Nanobody variants against a bacterial class II aldolase/adducin N-terminal domain-containing protein

Target sequence: MLARQTQLRQDIVHVGHLLHQRHLVAATDGNISARLTDDRLLITPSGLNKGFLQESDILTVDLNGKVIQGEGRPSSEIQMHLTAYCQRPDIGAVVHAHPPLATACSIAGVSLESGVLPEVIITLGAIPTAPYATPGTAAVSQSIQELIRYYDAIILAQHGGLTVGRNLTEAYNRMEKLEHAALIMVTARQLGRLQPLPAAEVEKLTRLGIEHGCRPPEARNLLK

Starting nanobody (VHH), numbered sequentially along the chain: QVQLQESGGGLVQPGGSLRLSCAASGFTFDSHQMYWVRQAPEKGLEWVSTISPPGSLKYYKDSVKGRFTVSRDNAKNTLYLQMNSLKPEDAAQYYCAKVNAEIGGYSWDLEETLYRGQGTQVTVSS

This is the structural model for those sequences.
């Protein structure tokens, strides 16, 4: 338990540094959590720049969001994390960031759900956009509660992104992929008309992702 | 020692109702999210409902939404599932569950991810 907690704290700090270095967060934006036990989470505090996190900054909270260990206040968006863990017993980590290009797509009404990127189809299926909800309020949790059952990467309209994973590396990698897909989409739109893949090819890629263990079998049925 | 004991199953006609109970012990019940899952013959474990530790947030599989109600009594360490308007498709072994204690990563397999009790059988016959 102590060695596991130490490793998870180091991993959260590392993800925070990566988010900052990759310009996926600005200032004190973003929040990262991981399952410590069946009823405890580790989460980043409110009000700190994620590029400067130290292990001692990370808080232990219960599944009601009450701080069990550590100084400071948990992220103001902790309810979004709690909602994800509540609906997804299969995840061990949640990452929230403000990817600029993905957020810009949502502001401009550009969906990332189109079937144009085989890599996204294989590893994520799709990247839906949750309807706008006032950041830092319970409305954000409500906006994702249907989507989080089916998707591992979600754009929060005019706000940012949310990714989940079996561990911190997987959740973080999905945030990178979300923003990278947005970069490709924006660039493709500047070059011209988007050409989606045929439906049969999208189906083939979906099955390939499942067969290769990139996505859970019948991901939409896990919690349907 | 974690123990979950389901009860209240039985045989009902379509459109009937049942109320399942789950007595919990061996862990801090009121700090845990709780789950109802079910398993029909020749099918894998299927999620049905989830309830937050205080009982204020409740989530349902689309096919049972509006028909099933999950609740908990933290003073009695008991989880409930009220099932109304039962359909033949709801026939299954029903389990209450919690997240399994974890040393490493999590799994997409609910049987590996969740600790569940022995279950209670729900049969719906026309």
């Amino acid at each position: 338990m102590l060695a596991r907690q130490t490793q998870l704290r180091q991993d959260i700090v590392h993800v925070g540094h990566l988010l900052h270095q990759r310009h996926l967060v600005a200032a004190t934006d973003g929040n990262i959590s991981a399952r410590l036990t069946d009823d405890r989470l580790l989460i980043t505090p409110s009000g700190l720049n994620k590029g400067f996190l130290q292990e001692s900054d990370i808080l232990t909270v219960d599944l009601n969001g009450k701080v069990i260990q550590g100084e400071g206040r948990p992220s103001s968006e902790i309810q979004m994390h709690l909602t994800a863990y509540c609906q997804r017993p299969d995840i061990g980590a949640v990452v929230h960031a403000h990817p600029p290009l993905a957020t810009a797509c949502s502001i401009a009404g550009v969906s990332l759900e189109s079937g144009v990127l085989p890599e996204v189809i294989i590893t994520l299926g799709a990247i839906p956009t949750a309807p706008y909800a006032t950041p830092g309020t319970a409305a954000v949790s409500q906006s994702i509660q249907e989507l989080i059952r089916y998707y591992d990467a979600i754009i929060l309209a005019q706000h940012g992104g949310l990714t989940v994973g079996r561990n911190l590396t997987e959740a973080y990698n999905r945030m990178e992929k979300l923003e990278h897909a947005a970069l490709i989409m924006v660039t493709a739109r500047q070059l011209g008309r988007l050409q989606p893949l045929p439906a049969a090819e999208v189906e083939k890629l979906t099955r390939l992702g499942i067969e290769h263990g990139c996505r859970p079998p019948e991901a939409r049925n896990l919690l349907k | 020692q974690v123990q979950l004991q389901e009860s209240g199953g039985g045989l009902v006609q379509p459109g009937g109702s049942l109320r399942l109970s789950c007595a919990a012990s061996g862990f801090t019940f009121d700090s845990h999210q709780m789950y109802w899952v079910r398993q029909a013959p020749e099918k894998g474990l299927e999620w049905v409902s989830t309830i937050s530790p205080p009982g204020s947030l409740k989530y349902y599989k689309d096919s049972v939404k509006g028909r099933f109600t999950v609740s908990r009594d933290n003073a009695k360490n008991t989880l409930y599932l009220q099932m109304n308007s039962l359909k033949p498709e709801d026939a299954a072994q029903y389990y209450c569950a919690k997240v399994n204690a974890e040393i490493g990563g999590y799994s997409w397999d609910l049987e590996e991810t969740l600790y569940r009790g022995q279950g209670t059988q729900v049969t719906v016959s026309s």

All structures and binding effects described here were predicted by computation, and none is an experimental result.

(1) W108I, in CDR3, was predicted to be deleterious relative to the starting design. The tryptophan had rested against target D90, R166, G213, R215 and P216, whereas the isoleucine variant could not be placed on the target with confidence. A small branched side chain may have been unable to cover the same surface as the broad indole ring. The starting design remained the incumbent.

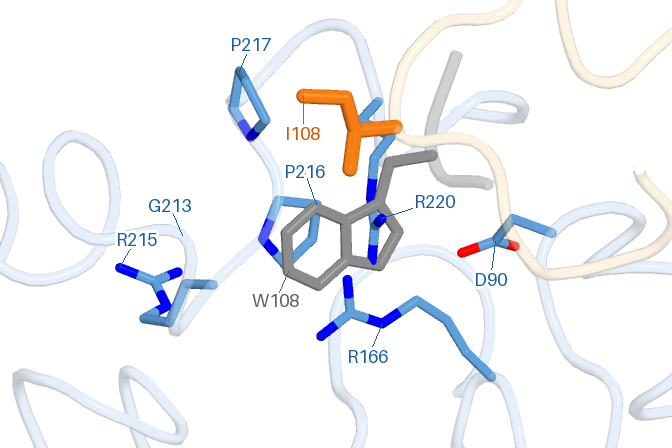
W108I near target D90, R166, R215 and P216, with the old side chain in gray, the new one in orange and target residues in blue. Only one of the repeated predictions is pictured each time, with dashes for its possible hydrogen bonds; the text follows the consensus of the predictions, so the two can differ.

(2) I51D, in CDR2, was disfavored by the calculation and was dropped. Binder I51 had made no consistent contact with the target, and the variant gave no reliable pose, so contacts did not explain the result. This position usually faces the nanobody core, where a charge could have disturbed the support for CDR2.

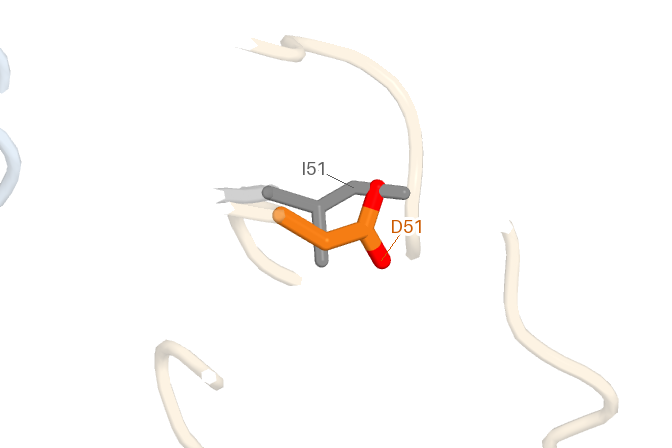
I51D, with no target residue near enough to be drawn.

(3) S107Y+W108Y, in CDR3, was predicted to be neutral, and the incumbent stood. Binder position 107 exchanged a glancing contact with target D90 for one with R166. At binder position 108, tyrosine kept the packing against target D90, R166 and P216, lost G213 and R215, and reached R220. Another aromatic ring apparently covered much of the same patch, although neither mutation was tested alone.

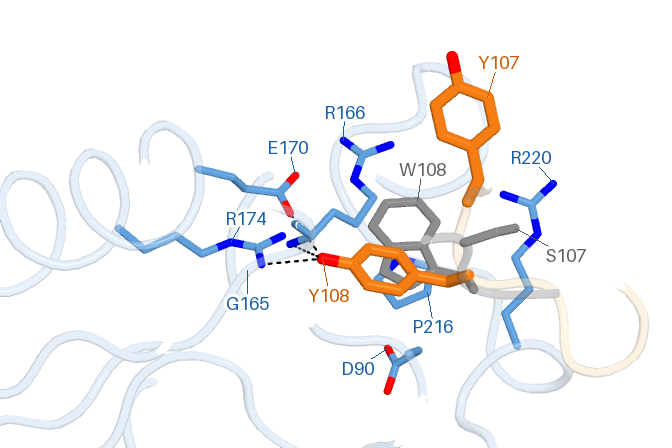
S107Y+W108Y with target residues including D90, R166, P216 and R220.

(4) With E112L, in CDR3, predicted affinity rose sharply. The glutamate had lacked a stable partner, but leucine packed against target R35, on a strand, and the loop residues D90 and I91. It plausibly suited the nonpolar surface of the isoleucine and the arginine stem, while removing a negative charge near the aspartate. The pose also shifted: binder W108 left target R166 to pack against helical R4 and form a backbone hydrogen bond with it, and binder D109 gained a hydrogen bond to target N167. This variant became the incumbent.

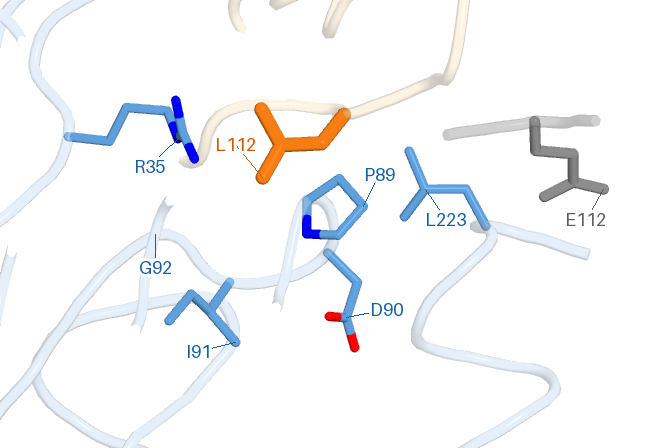
E112L beside target R35, D90 and I91, with the earlier binder superimposed on the new pose.

(5) S31N+A101S, in CDR1 and CDR3 respectively, was expected to give a much weaker binder and was not kept. Binder S31 had packed against and hydrogen-bonded to target D39; asparagine instead bonded to the backbone of target D39 and L63 and touched target D62. Serine at binder position 101 kept the alanine's contact with target D38 and added a bond to its backbone. However, the binder moved, separating its W108 from target R4 and its P54 from target N64. These losses may have outweighed the new hydrogen bonds, but neither mutation could be singled out as the cause.

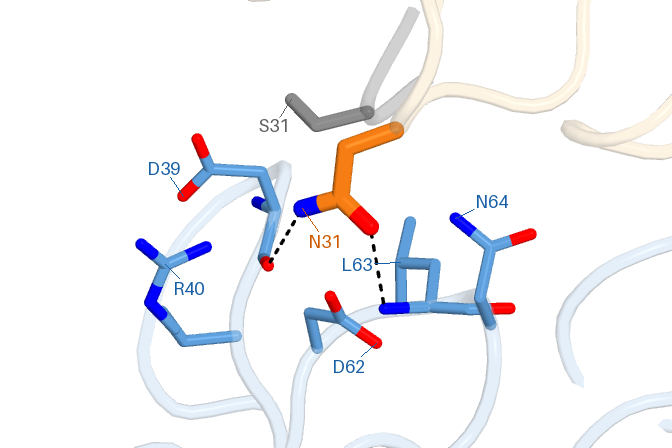
S31N with target D39, R40, D62, L63 and N64.

(6) P54N, in CDR2, was predicted to be beneficial. Proline had only rested against the target loop residue N64. Asparagine preserved that contact and hydrogen-bonded to the same residue through both its side chain and its backbone. The gain probably reflected a better polar match, since proline has neither a backbone NH nor a polar side chain. The incumbent now carried E112L+P54N.

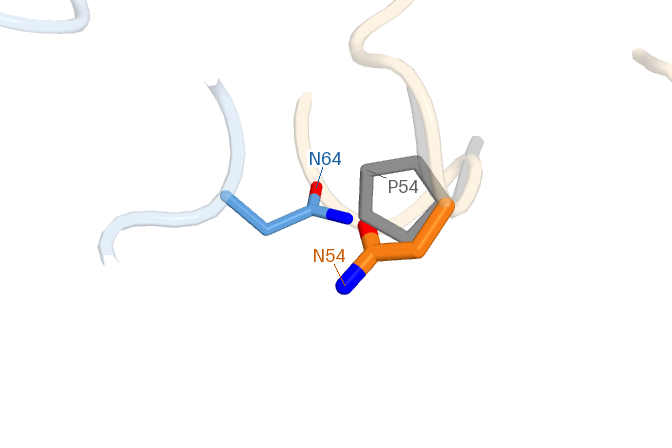
P54N next to target N64.

(7) W108G left predicted affinity essentially unchanged and was not adopted. In the incumbent, the tryptophan lay against target A3 and R4, with its backbone bonded to R4. Glycine only grazed R4, while binder T113 picked up a contact with target K224. The indole therefore seemed to add little in this pose, unless the new contact offset its loss.

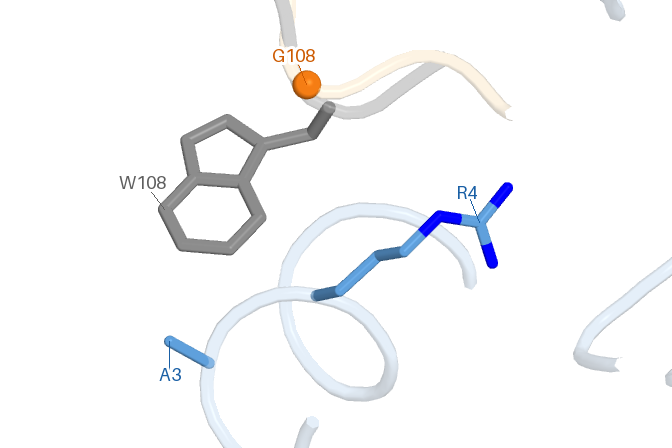
W108G with target A3 and R4.

(8) W108D was neither favored nor disfavored by the calculation. Aspartate gave up the packing against target A3 and R4 but retained the backbone hydrogen bond to R4. No salt bridge with that arginine appeared, and the result again suggested that a large side chain was dispensable here. The incumbent kept its tryptophan.

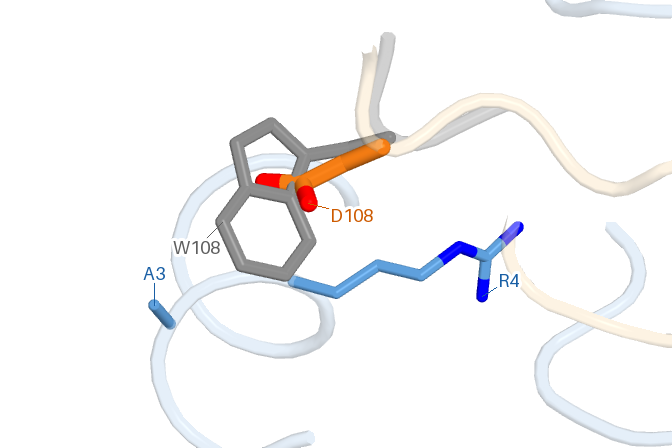
W108D with target A3 and R4.

(9) With I103L, in CDR3, the modelled interaction got weaker. Isoleucine had packed against target R4, whereas leucine found no lasting contact. In the altered pose, binder W108 swung from target R4 to R166, G213 and R215, and binder D109 lost its bond to target N167. Because the two isomers are alike in size and hydrophobicity, side-chain shape was the likely difference. Binder I103 was retained.

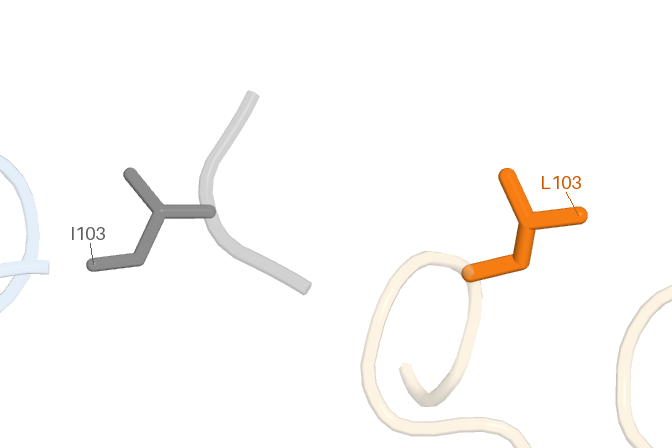
I103L, with the earlier binder superimposed on the new pose and no target residue close enough to show.

(10) I103T was predicted to be deleterious and was discarded. Threonine is β-branched like isoleucine, but smaller and more polar, and it did not hold the contact with target R4. The pose changed, and binder W108 and D109 lost their links to target R4 and N167, respectively. Target R149 gained a salt bridge with binder D62 and a backbone hydrogen bond with binder Y60, which evidently did not compensate.

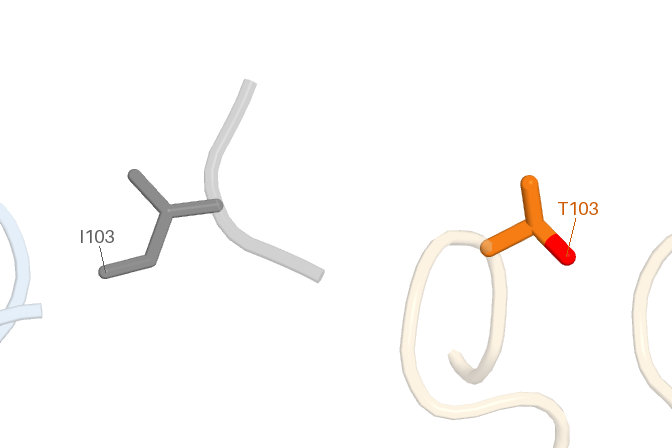
I103T, with the earlier binder overlaid on the new pose and no target residue within drawing range.

(11) With W108F, predicted affinity fell steeply, and the incumbent was unchanged. Where tryptophan had met target A3 and R4, phenylalanine settled against target R166, R215 and P216. Binder I103 came away from target R4, and binder D109 from target N167. Since glycine and aspartate had been tolerated, loss of the indole was an unlikely explanation. More plausibly, the phenyl ring preferred the other patch and drew CDR3 away from its partners.

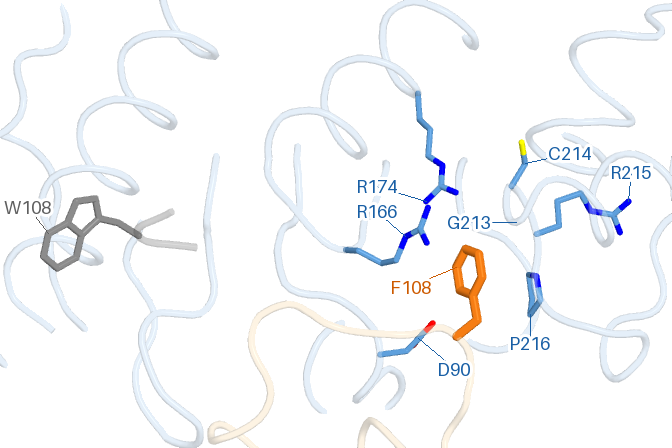
W108F near target R166, R215 and P216, with the earlier binder superimposed on the new pose.

(12) D30S+Q33I, in CDR1, was expected to give a stronger binder. Binder position 30 had no persistent target contact before or after, and isoleucine at position 33 touched target L63 and C86, just as glutamine had. A nonpolar side chain may have matched those hydrophobic residues better, and removing an aspartate may have eased repulsion from target D38 and D39. The two effects were not separated, and both mutations entered the incumbent.

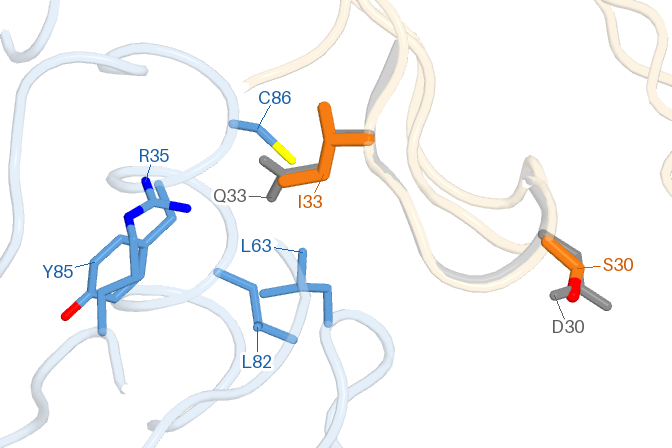
D30S+Q33I with target R35, L63, L82, Y85 and C86.

(13) L114Y, in CDR3, was predicted to be neutral. Tyrosine maintained the leucine's contacts with target P89 and L222 and extended to L223. This loop surface appeared to accept either an aliphatic or an aromatic side chain without rewarding the extra reach, and leucine stayed in the incumbent.

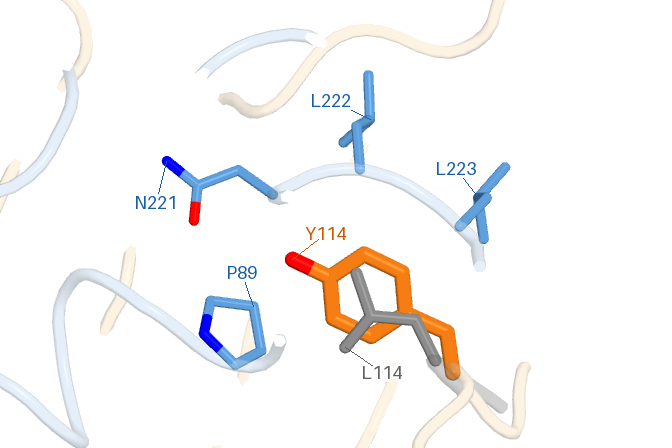
L114Y with target P89, N221, L222 and L223.

(14) I103V was disfavored by the calculation and was not carried forward. Isoleucine had reached target M1 and R4, but valine, one carbon shorter, engaged neither. As the pose shifted, binder P53 lost its contact with target N64, binder N54 lost its backbone bond to that residue, and binder Y59 lost its bond to target T83. New framework interactions with target R149 and K224 did not make up the difference. Taken with leucine and threonine, valine suggested that both the length and the branching of isoleucine mattered.

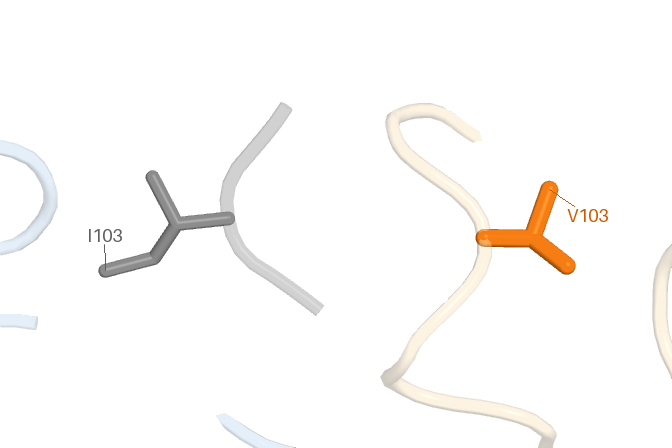
I103V, with the earlier binder overlaid on the new pose and no target residue near enough to appear.

(15) W108L weakened the modelled interaction and was rejected. Leucine abandoned the tryptophan's contacts with target A3 and R4 and only brushed target G213, R215 and A219. The accompanying movement broke the contact of binder I103 with target R4 and the bond from binder D109 to target N167. As with phenylalanine, a hydrophobic replacement seemed to steer CDR3 toward the competing patch.

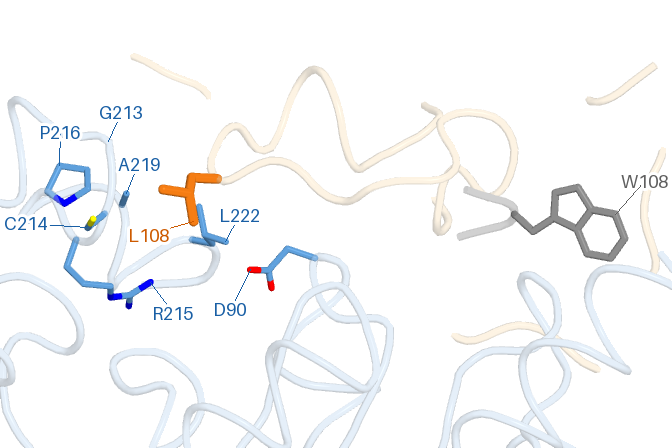
W108L near target G213, R215 and A219, with the earlier binder superimposed on the new pose.

The best design of the series carried D30S+Q33I+P54N+E112L. It was predicted to bind far more strongly than the starting nanobody, and its interface was modelled with confidence.

Final sequence: QVQLQESGGGLVQPGGSLRLSCAASGFTFSSHIMYWVRQAPEKGLEWVSTISPNGSLKYYKDSVKGRFTVSRDNAKNTLYLQMNSLKPEDAAQYYCAKVNAEIGGYSWDLELTLYRGQGTQVTVSS

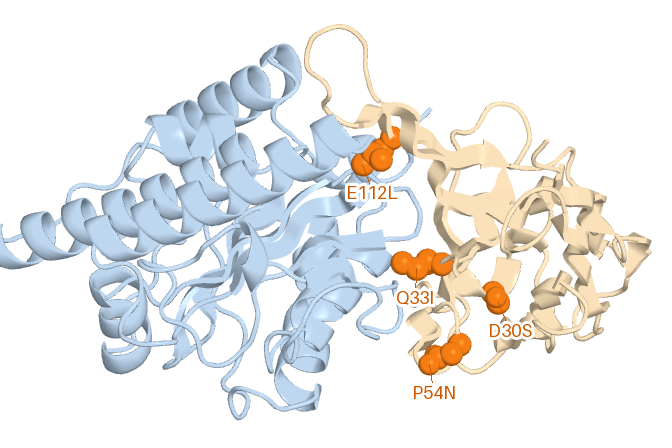
The final complex, with the target in pale blue, the binder in pale orange and the side chains that differ from the start as orange spheres.

Overall, the predictions favored a binder with leucine at 112 against target R35, D90 and I91, and isoleucine at 103 against target M1 and R4, in a pose that let binder D109 bond to target N167. They also favored a hydrogen-bonding asparagine at 54 facing target N64 and, as a pair, serine at 30 with isoleucine at 33, the latter against target L63 and C86. In the final model, binder S31, H32 and K98 supplied polar partners for target D38 and D39, while binder Y35 and Y59 covered the region around target C86, although none was mutated alone. Binder position 114 accepted leucine or tyrosine, and position 108 accepted tryptophan, glycine or aspartate.

The calculations argued against leucine, threonine or valine at binder position 103; phenylalanine, leucine or, in the starting design, isoleucine at 108; aspartate at 51; and the S31N+A101S pair. Added contacts brought no predicted benefit when they came with a shift of CDR3 away from target R4.